# Designing an antibody Fv against a DjlA N-terminal domain protein

The target was a co-chaperone DjlA N-terminal domain-containing protein from Cytophagales.

Target sequence: MNTRSENSILIKLYYLTASADGRISENEKIFFKAMCEHEEISEDEVESTLPLLMSREEDEVMNECIKDLKTRSKKFQIEAVAWMATIANSDGFMAQEEWQLIYRLYNKEFSLDLSELLLIQKKHMKYCLKFKSMHAA

Starting Fv, with VH and VL each numbered sequentially: VH: EVKLLESGGGLVQPGGSLKLSCAASGFTFSYFYMNWVRQAPGKGLEWIGEILPVANATNYTPSLKDKFIISRDNAKNTLYLQMIKVRSEDTALYYCVREVLNPQHFDSWGQGTLVTVSA VL: QAVVTQESALTTSPGETVTLTCRSSTGAVDEDHLANWVQEKPDHLFTGLIGGTTYRLPGVPARFSGSLIGDKAALTITGAQTEDEAIYFCALDYDLLWVFGGGTKLTVL

Folding the sequences together gives this model.
């Protein structure tokens, strides 16, 4: 169970990921919805946070996320970056801009274990793909 | 159209080294995981390893870790395989392979470049 | 390291249904494995067929399907055609590693 502050971080990371290459794909939206279900993030939390980010500078949001993540456990840091990587890979690949953000967080800012991150991302990808198939018309 | 073209194979003596290249075109190379896979004569396939779109992010078959170095140059759309102190069992066709993650699979293969290790 | 086992050879006829299997030495292949199937035709021409155990890659004919059958991954060709004569490799995911099977030579007579 995440705190509401932790859920806010995850929503901000989605926004940063989706904004990195200047476009949000339909698969990114579906994967975001799937991951919110997985993390038990309510629609109210999303709607109270995500629209406000549209008017903010990306660097401001990014610096805020890094500052807040520094106060969290290593476990949450790894899961937060795996959350980004899962959503970013919704089309089966990710843009170089998205990779640069993920690399900055896992390698430069937090020195996270890449193998652990990739294993979590793989589990999340399976969840998201199952979610997508169950919600296909 | 996705194209992967390996080169740099040839005859090499045991104990020697060799660097293979894979020229990629028809897609945005910097977005994708890339892999090396080999096939010894009359044998099946052996996964050597993968490299993520960023430098220094590699995974290898554990027994092959000290024999190979995978690298990439995203500006040149080129994947590399450095072979170290080759032995006769390293004689094989070496394939460049693109990986896609939704779900995770190998979707595009090159034609291979032959490495022959012979005294 | 895990060993992935496939039938060495199978023979079928045009129009028949044939199933190739992929077994893991570590136990049952289940939903947590990412079984890949690739086809090798002459001159070492490799074509991806199935990813993630069940996902048919774009452009792959609908007669190819992937599944789990018992404790194995399976590739089923429903209504085999003469051009399906090839070697079929499976690869199983073991965390961050891929292990290929020895390949199944399919003959279509």
């Amino acid at each position: 169970m995440n705190t509401r502050s932790e859920n806010s971080i995850l929503i901000k990371l989605y926004y940063l990921t989706a904004s990195a290459d200047g476009r949000i794909s339909e698969n990114e939206k579906i994967f975001f919805k799937a991951m919110c279900e997985h993390e038990e993030i309510s629609e109210d939390e999303v709607e109270s946070t995500l629209p406000l980010l549209m008017s903010r500078e990306e660097d401001e949001v990014m610096n805020e996320c890094i500052k807040d993540l520094k106060t969290r456990s290593k476990k949450f840091q790894i899961e937060a970056v795996a959350w980004m990587a899962t959503i970013a890979n919704s089309d089966g690949f990710m843009a170089q801009e998205e990779w640069q953000l993920i690399y900055r967080l896992y390698n430069k800012e937090f020195s996270l274990d890449l193998s652990e991150l990739l294993l979590i991302q793989k589990k999340h990808m399976k969840y998201c793909l199952k979610f997508k198939s169950m919600h296909a018309a | 159209e996705v194209k992967l073209l390996e080169s740099g194979g040839g005859l090499v003596q045991p104990g020697g080294s060799l660097k293979l290249s894979c020229a990629a075109s028809g897609f945005t190379f910097s977005y994708f995981y890339m892999n090396w896979v080999r096939q010894a004569p009359g044998k099946g396939l052996e996964w050597i390893g993968e490299i993520l779109p960023v430098a220094n992010a590699t995974n290898y078959t554990p027994s092959l870790k000290d024999k190979f170095i995978i690298s990439r140059d995203n500006a040149k759309n080129t994947l590399y395989l450095q072979m170290i102190k080759v032995r006769s069992e390293d004689t094989a066709l070496y394939y460049c392979v693109r990986e896609v993650l939704n779900p995770q699979h190998f979707d595009s293969w090159g034609q291979g470049t032959l490495v022959t290790v012979s005294a | 390291q895990a060993v992935v086992t496939q039938e060495s050879a199978l023979t079928t006829s045009p129009g028949e249904t044939v199933t190739l299997t992929c077994r893991s030495s570590t136990g049952a292949v289940d939903e947590d494995h990412l079984a890949n199937w690739v086809q090798e035709k002459p001159d070492h021409l490799f074509t991806g067929l199935i990813g993630g155990t069940t996902y048919r890659l774009p452009g792959v004919p609908a007669r190819f399907s992937g599944s789990l059958i018992g404790d194995k991954a399976a590739l089923t060709i429903t209504g085999a055609q003469t051009e399906d004569e090839a070697i079929y490799f499976c690869a199983l995911d073991y965390d961050l590693l891929w292990v290929f099977g020895g390949g199944t030579k399919l003959t279509v007579l």

Every structure described here, and every gain, loss or lack of change in binding, was computed rather than measured.

## CDR-H2 and target Trp99

The predicted verdict on VH Leu52Trp was greatly reduced binding. In the starting design, which served as the first template, this leucine rested against target Trp99 and Leu118. The mutant could not be placed reliably on the target, so its contacts were unknown, but the indole may have been too large for the space.

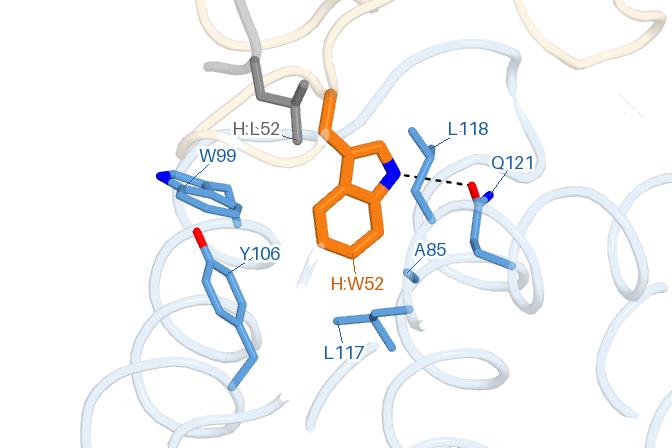
VH Leu52Trp, with the old side chain in gray, the new one in orange and target residues, including Trp99 and Leu118, in blue. Dashes in these pictures mark polar contacts in a single prediction; a bond that most other predictions lack is treated as absent in the text.

The VH Pro53Gln mutant seemed, in the model, to bind about as strongly as the template. Glutamine kept proline's contact with target Trp99 and added a hydrogen bond to target Asn89. Elsewhere, VH Tyr33 gained a hydrogen bond to target Gln121, while VH Ser30 lost its packing against target Gln96. The new bonds perhaps only repaid the cost of taking polar groups out of water. Proline was retained.

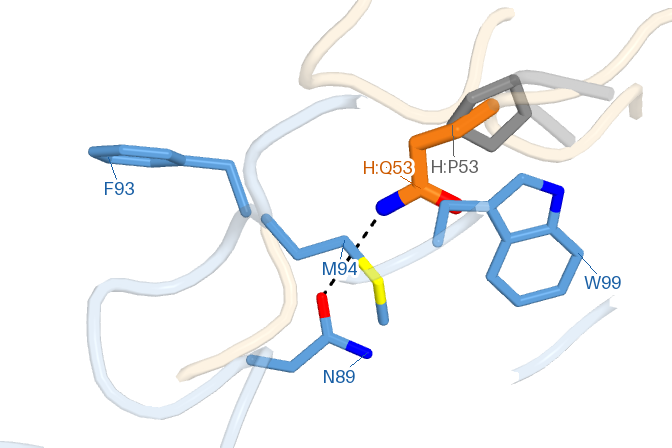
VH Pro53Gln beside target Asn89 and Trp99.

## The VL loops and target Lys122

The complex with the VL Leu34Trp mutant was predicted to be tighter than the template's. Leucine at this CDR-L1 position touched only target Lys122, whereas tryptophan also reached Met125, Lys126 and Leu129 along the same helix. Lysine stems are hydrocarbon, so these residues probably offered the broad ring a largely nonpolar surface. VH Gln104 also gained a hydrogen bond to target Lys122, although VH Ser30 eased away from target Gln96. This mutant became the template.

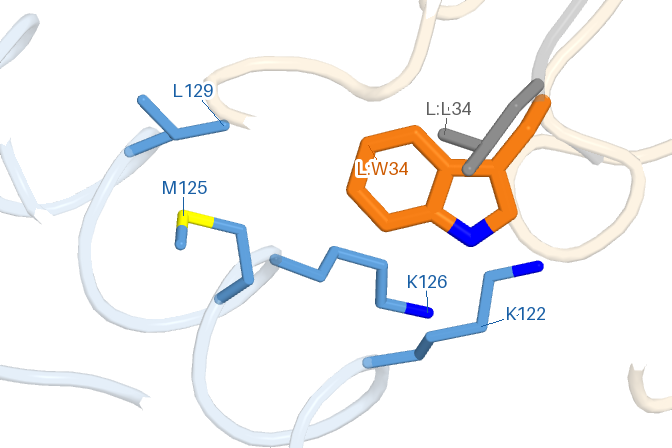
VL Leu34Trp with target Lys122, Met125, Lys126 and Leu129.

As for VL Asp93Ser, in CDR-L3, the Fv ended up with better computed binding. A salt bridge to target Lys122 gave way to a hydrogen bond with the same residue. A carboxylate is costly to dehydrate, and a small neutral hydroxyl may have partnered the lysine more cheaply. The substitution was carried forward.

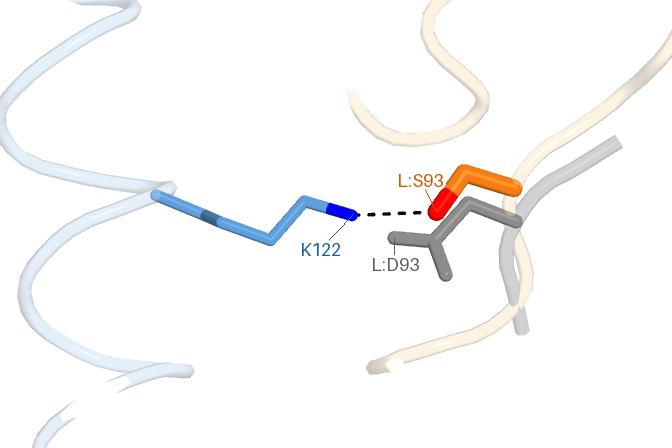
VL Asp93Ser next to target Lys122.

## CDR-H1 and target Phe93 to Gln96

Carrying VH Tyr31Ser, the Fv was expected to attach about as firmly as before. Tyrosine lay across target Phe93, Met94, Ala95 and Gln96, with a hydrogen bond between its backbone and that of Met94. Serine packed only against Phe93 but still bonded to the Met94 backbone, suggesting that much of the ring's contact was dispensable. The template kept tyrosine.

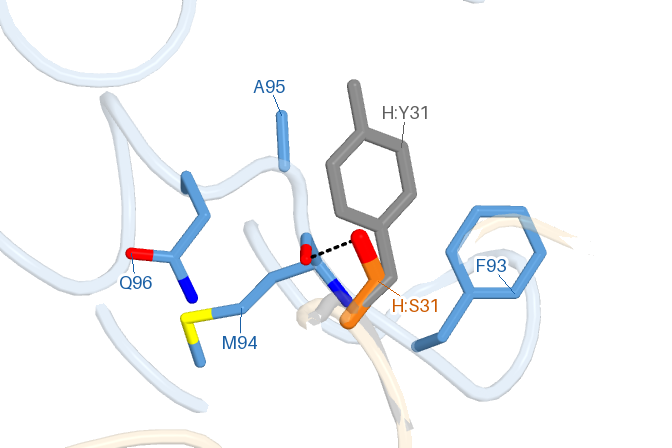
VH Tyr31Ser with target Phe93, Met94, Ala95 and Gln96.

For VH Tyr31Ile, the computed verdict was much weaker binding. Isoleucine touched target Phe93 and Met94 but lost Ala95, Gln96 and the hydrogen bond, while VL Asp32 gained contact with target Lys126. Since the smaller serine had been tolerated, lost packing was an unlikely explanation. More plausibly, the β-branched side chain disturbed the close approach of the two backbones.

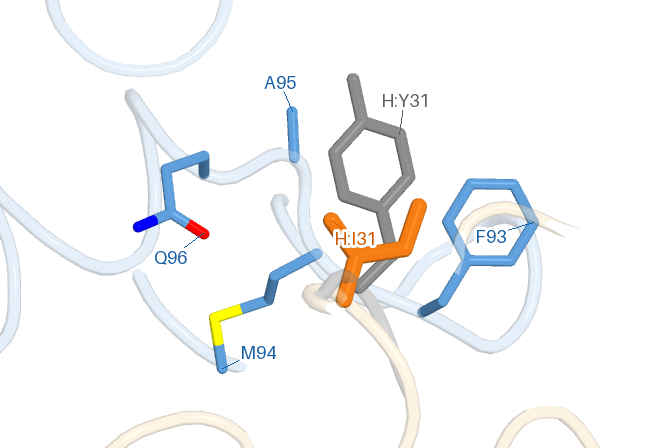
VH Tyr31Ile alongside target Phe93 through Gln96.

## CDR-H3 and target Asn89 to Gly92

The VH Asn102Lys mutant appeared in the prediction to bind far less strongly than the template. Asparagine fitted against the target loop of Ser90, Asp91 and Gly92 and hydrogen-bonded to the Ser90 backbone. Lysine kept only the Asp91 contact and brought its positive charge near target Lys132. Both the lost fit and the repulsion probably contributed.

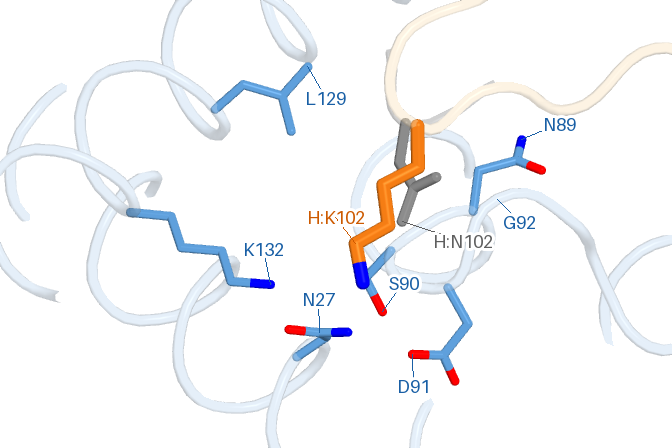
VH Asn102Lys with target Ser90, Asp91, Gly92 and Lys132.

The modelled complex with VH Leu101Tyr held together less tightly than the template's. Tyrosine preserved leucine's contacts with target Asn89 and Gly92, including the backbone hydrogen bond to Gly92. It also reached target Gln121, and VH Asn102 picked up target Met125. These added contacts did not explain the decline.

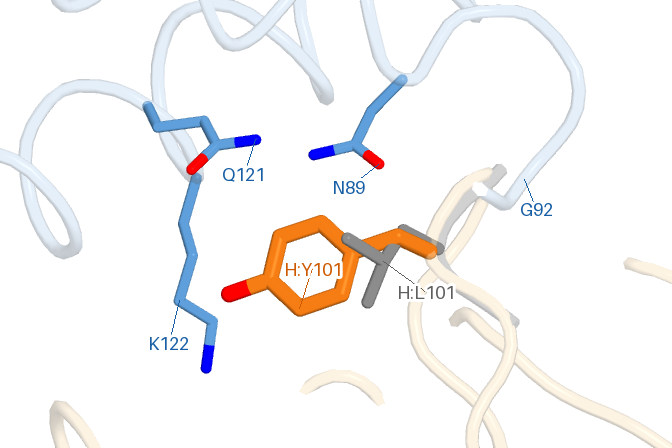
VH Leu101Tyr among target Asn89, Gly92, Gln121 and Lys122.

With VH Leu101Met, predicted binding ended up about where it had been. Methionine made the same contacts and backbone bond as leucine, although VH Gln104 lost its hydrogen bond to target Lys122. The position seemed to suit a medium-sized nonpolar chain better than an aromatic ring. Leucine stayed in the template.

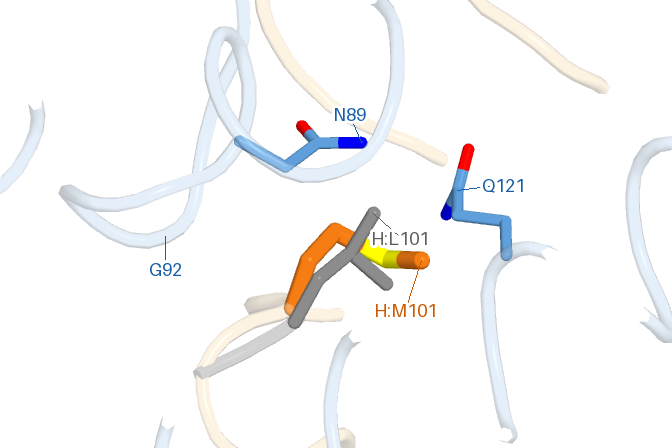
VH Leu101Met near target Asn89, Gly92 and Gln121.

## The VH loops across the target face

Carrying VH Val54Arg, the Fv was predicted to attach much less firmly. This CDR-H2 valine sat against target Trp99 and Tyr103. Arginine kept Trp99 but gave up Tyr103, instead touching and hydrogen-bonding to target Gln96. VL Asp32 gained target Lys126, and VH Asn102 lost target Asp91. A long, charged chain was apparently a poor replacement for compact hydrophobic contact with the aromatic pair.

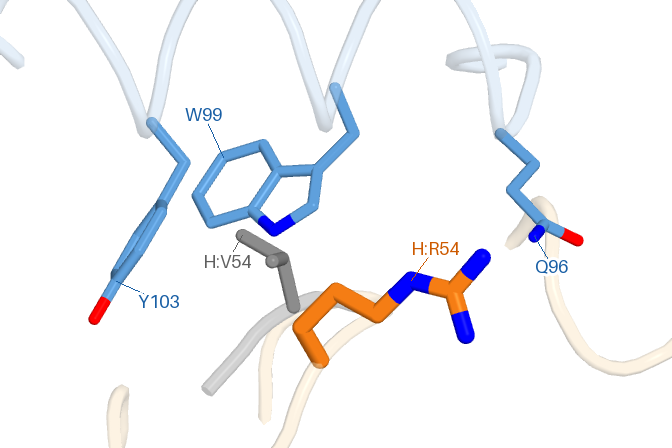
VH Val54Arg with target Gln96, Trp99 and Tyr103.

The verdict on VH Tyr31Arg + Phe32Leu was a large fall in predicted binding. Like isoleucine earlier, arginine kept only target Phe93 and Met94 and lacked the backbone hydrogen bond. Leucine touched target Phe93, as phenylalanine had. VL Asp32 again met target Lys126, while VH Asn102 lost packing against target Ser90. This mutant alone could not show which substitution was responsible.

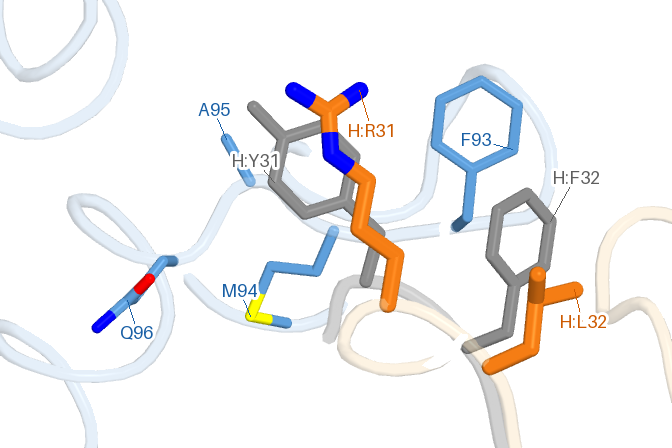
VH Tyr31Arg + Phe32Leu beside target Phe93 through Gln96.

The VH Leu52Phe + Gln104Met mutant seemed, by computation, to bind far more weakly than the template. Leucine had contacted target Trp99 and Leu118, and the CDR-H3 glutamine had bonded to target Lys122. No dependable structure emerged to show what replaced these contacts. The result echoed VH Leu52Trp, though methionine could also have contributed.

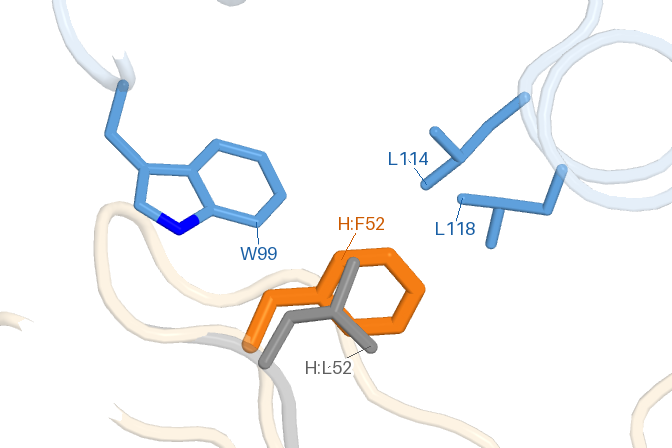
The VH Leu52Phe substitution with target Trp99, Leu114 and Leu118.

The complex with VH Tyr31Val + Leu52Tyr was modelled as far weaker than the template's. Its arrangement was too uncertain to tell what became of the old contacts with target Phe93 through Gln96, Trp99 and Leu118. It combined β-branching at VH position 31 with an aromatic ring at VH position 52, and either might have sufficed.

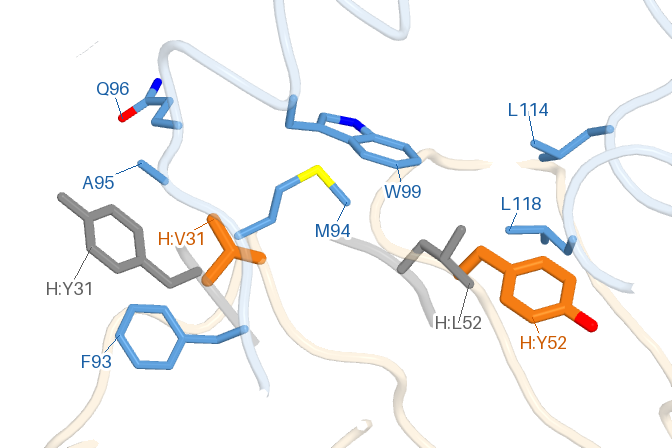
VH Tyr31Val + Leu52Tyr with target Phe93 through Gln96, Trp99 and Leu118.

As for VH Ser30Asp + Gln104Phe, the Fv was predicted to bind better. Serine had only grazed target Gln96 and Trp99, whereas aspartate lay against Gln96 and bonded to it through its own backbone. Phenylalanine exchanged glutamine's hydrogen bond to target Lys122 for packing against Lys122 and Met125, plausibly extending the nonpolar cover provided by VL Trp34. VH Tyr31 lost target Gln96 but gained a backbone hydrogen bond to target Trp99, and VL Asp32 reached target Lys126. Neither substitution was tested alone, and both entered the template.

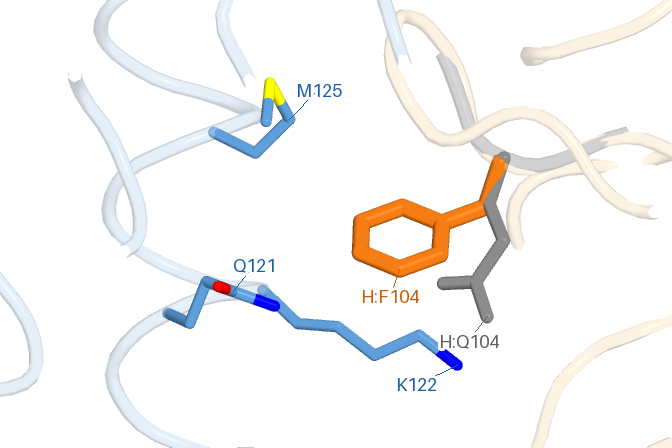
The VH Gln104Phe substitution with target Gln121, Lys122 and Met125.

Carrying VH Phe104Leu, the Fv was expected to attach less firmly than this new template. Leucine retained target Lys122 but not Met125, and VH Asn102 lost contact with target Asp91 and Gly92. The ring's greater reach therefore seemed useful, perhaps also in holding CDR-H3 in place.

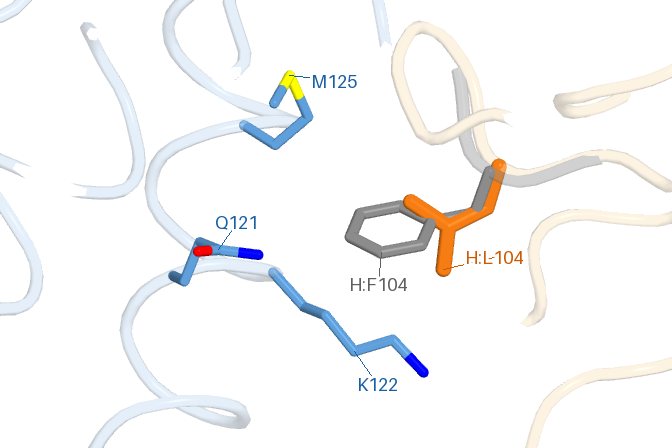
VH Phe104Leu beside target Gln121, Lys122 and Met125.

The modelled verdict on VH Phe32Leu alone was sharply reduced binding. Both side chains touched target Phe93, but the surroundings shifted. VH Asp30 lost its packing against target Gln96, VH Tyr31 its bond to target Trp99, and VH Ala55 its contact with target Tyr103. In exchange, VH Tyr31 touched target Gln96 and VH Asn102 touched target Met125. Phenylalanine may have braced the VH loops, and its removal could also account for the earlier result with VH Tyr31Arg + Phe32Leu.

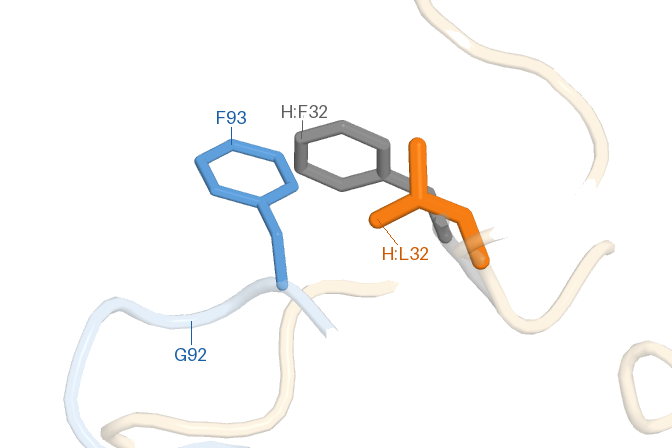
VH Phe32Leu with target Gly92 and Phe93.

## The whole interface

The best design combined VH Ser30Asp + Gln104Phe with VL Leu34Trp + Asp93Ser. It was predicted to bind far better than the starting Fv, through a confidently modelled interface.

Final sequence: VH: EVKLLESGGGLVQPGGSLKLSCAASGFTFDYFYMNWVRQAPGKGLEWIGEILPVANATNYTPSLKDKFIISRDNAKNTLYLQMIKVRSEDTALYYCVREVLNPFHFDSWGQGTLVTVSA VL: QAVVTQESALTTSPGETVTLTCRSSTGAVDEDHWANWVQEKPDHLFTGLIGGTTYRLPGVPARFSGSLIGDKAALTITGAQTEDEAIYFCALSYDLLWVFGGGTKLTVL

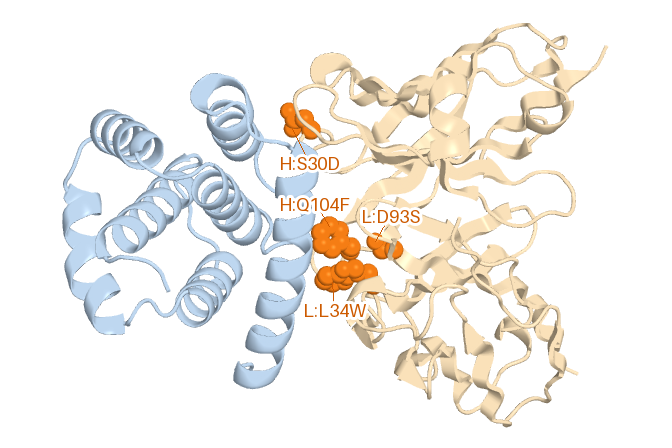
The final complex, with the target in pale blue, the Fv in pale orange and the side chains that differ from the start as orange spheres.

The predictions favored aromatic side chains at VL 34 and VH 104, covering the target helix from Lys122 to Leu129, and serine over aspartate at VL 93 beside target Lys122. Around target Asn89 to Gly92, they favored leucine or methionine at VH 101 and a hydrogen-bonding asparagine at VH 102. Along target Phe93 to Gln96, they preferred phenylalanine at VH 32 and accepted tyrosine or serine at VH 31, while aspartate at VH 30 was supported only as part of a pair. Around target Trp99, the compact aliphatic VH Leu52 and Val54 were best left in place.

The predictions disfavored every mutant with an aromatic ring at VH 52 or β-branching at VH 31, as well as leucine at VH 32 or VH 104, tyrosine at VH 101, and long, positively charged side chains at VH 54 and VH 102.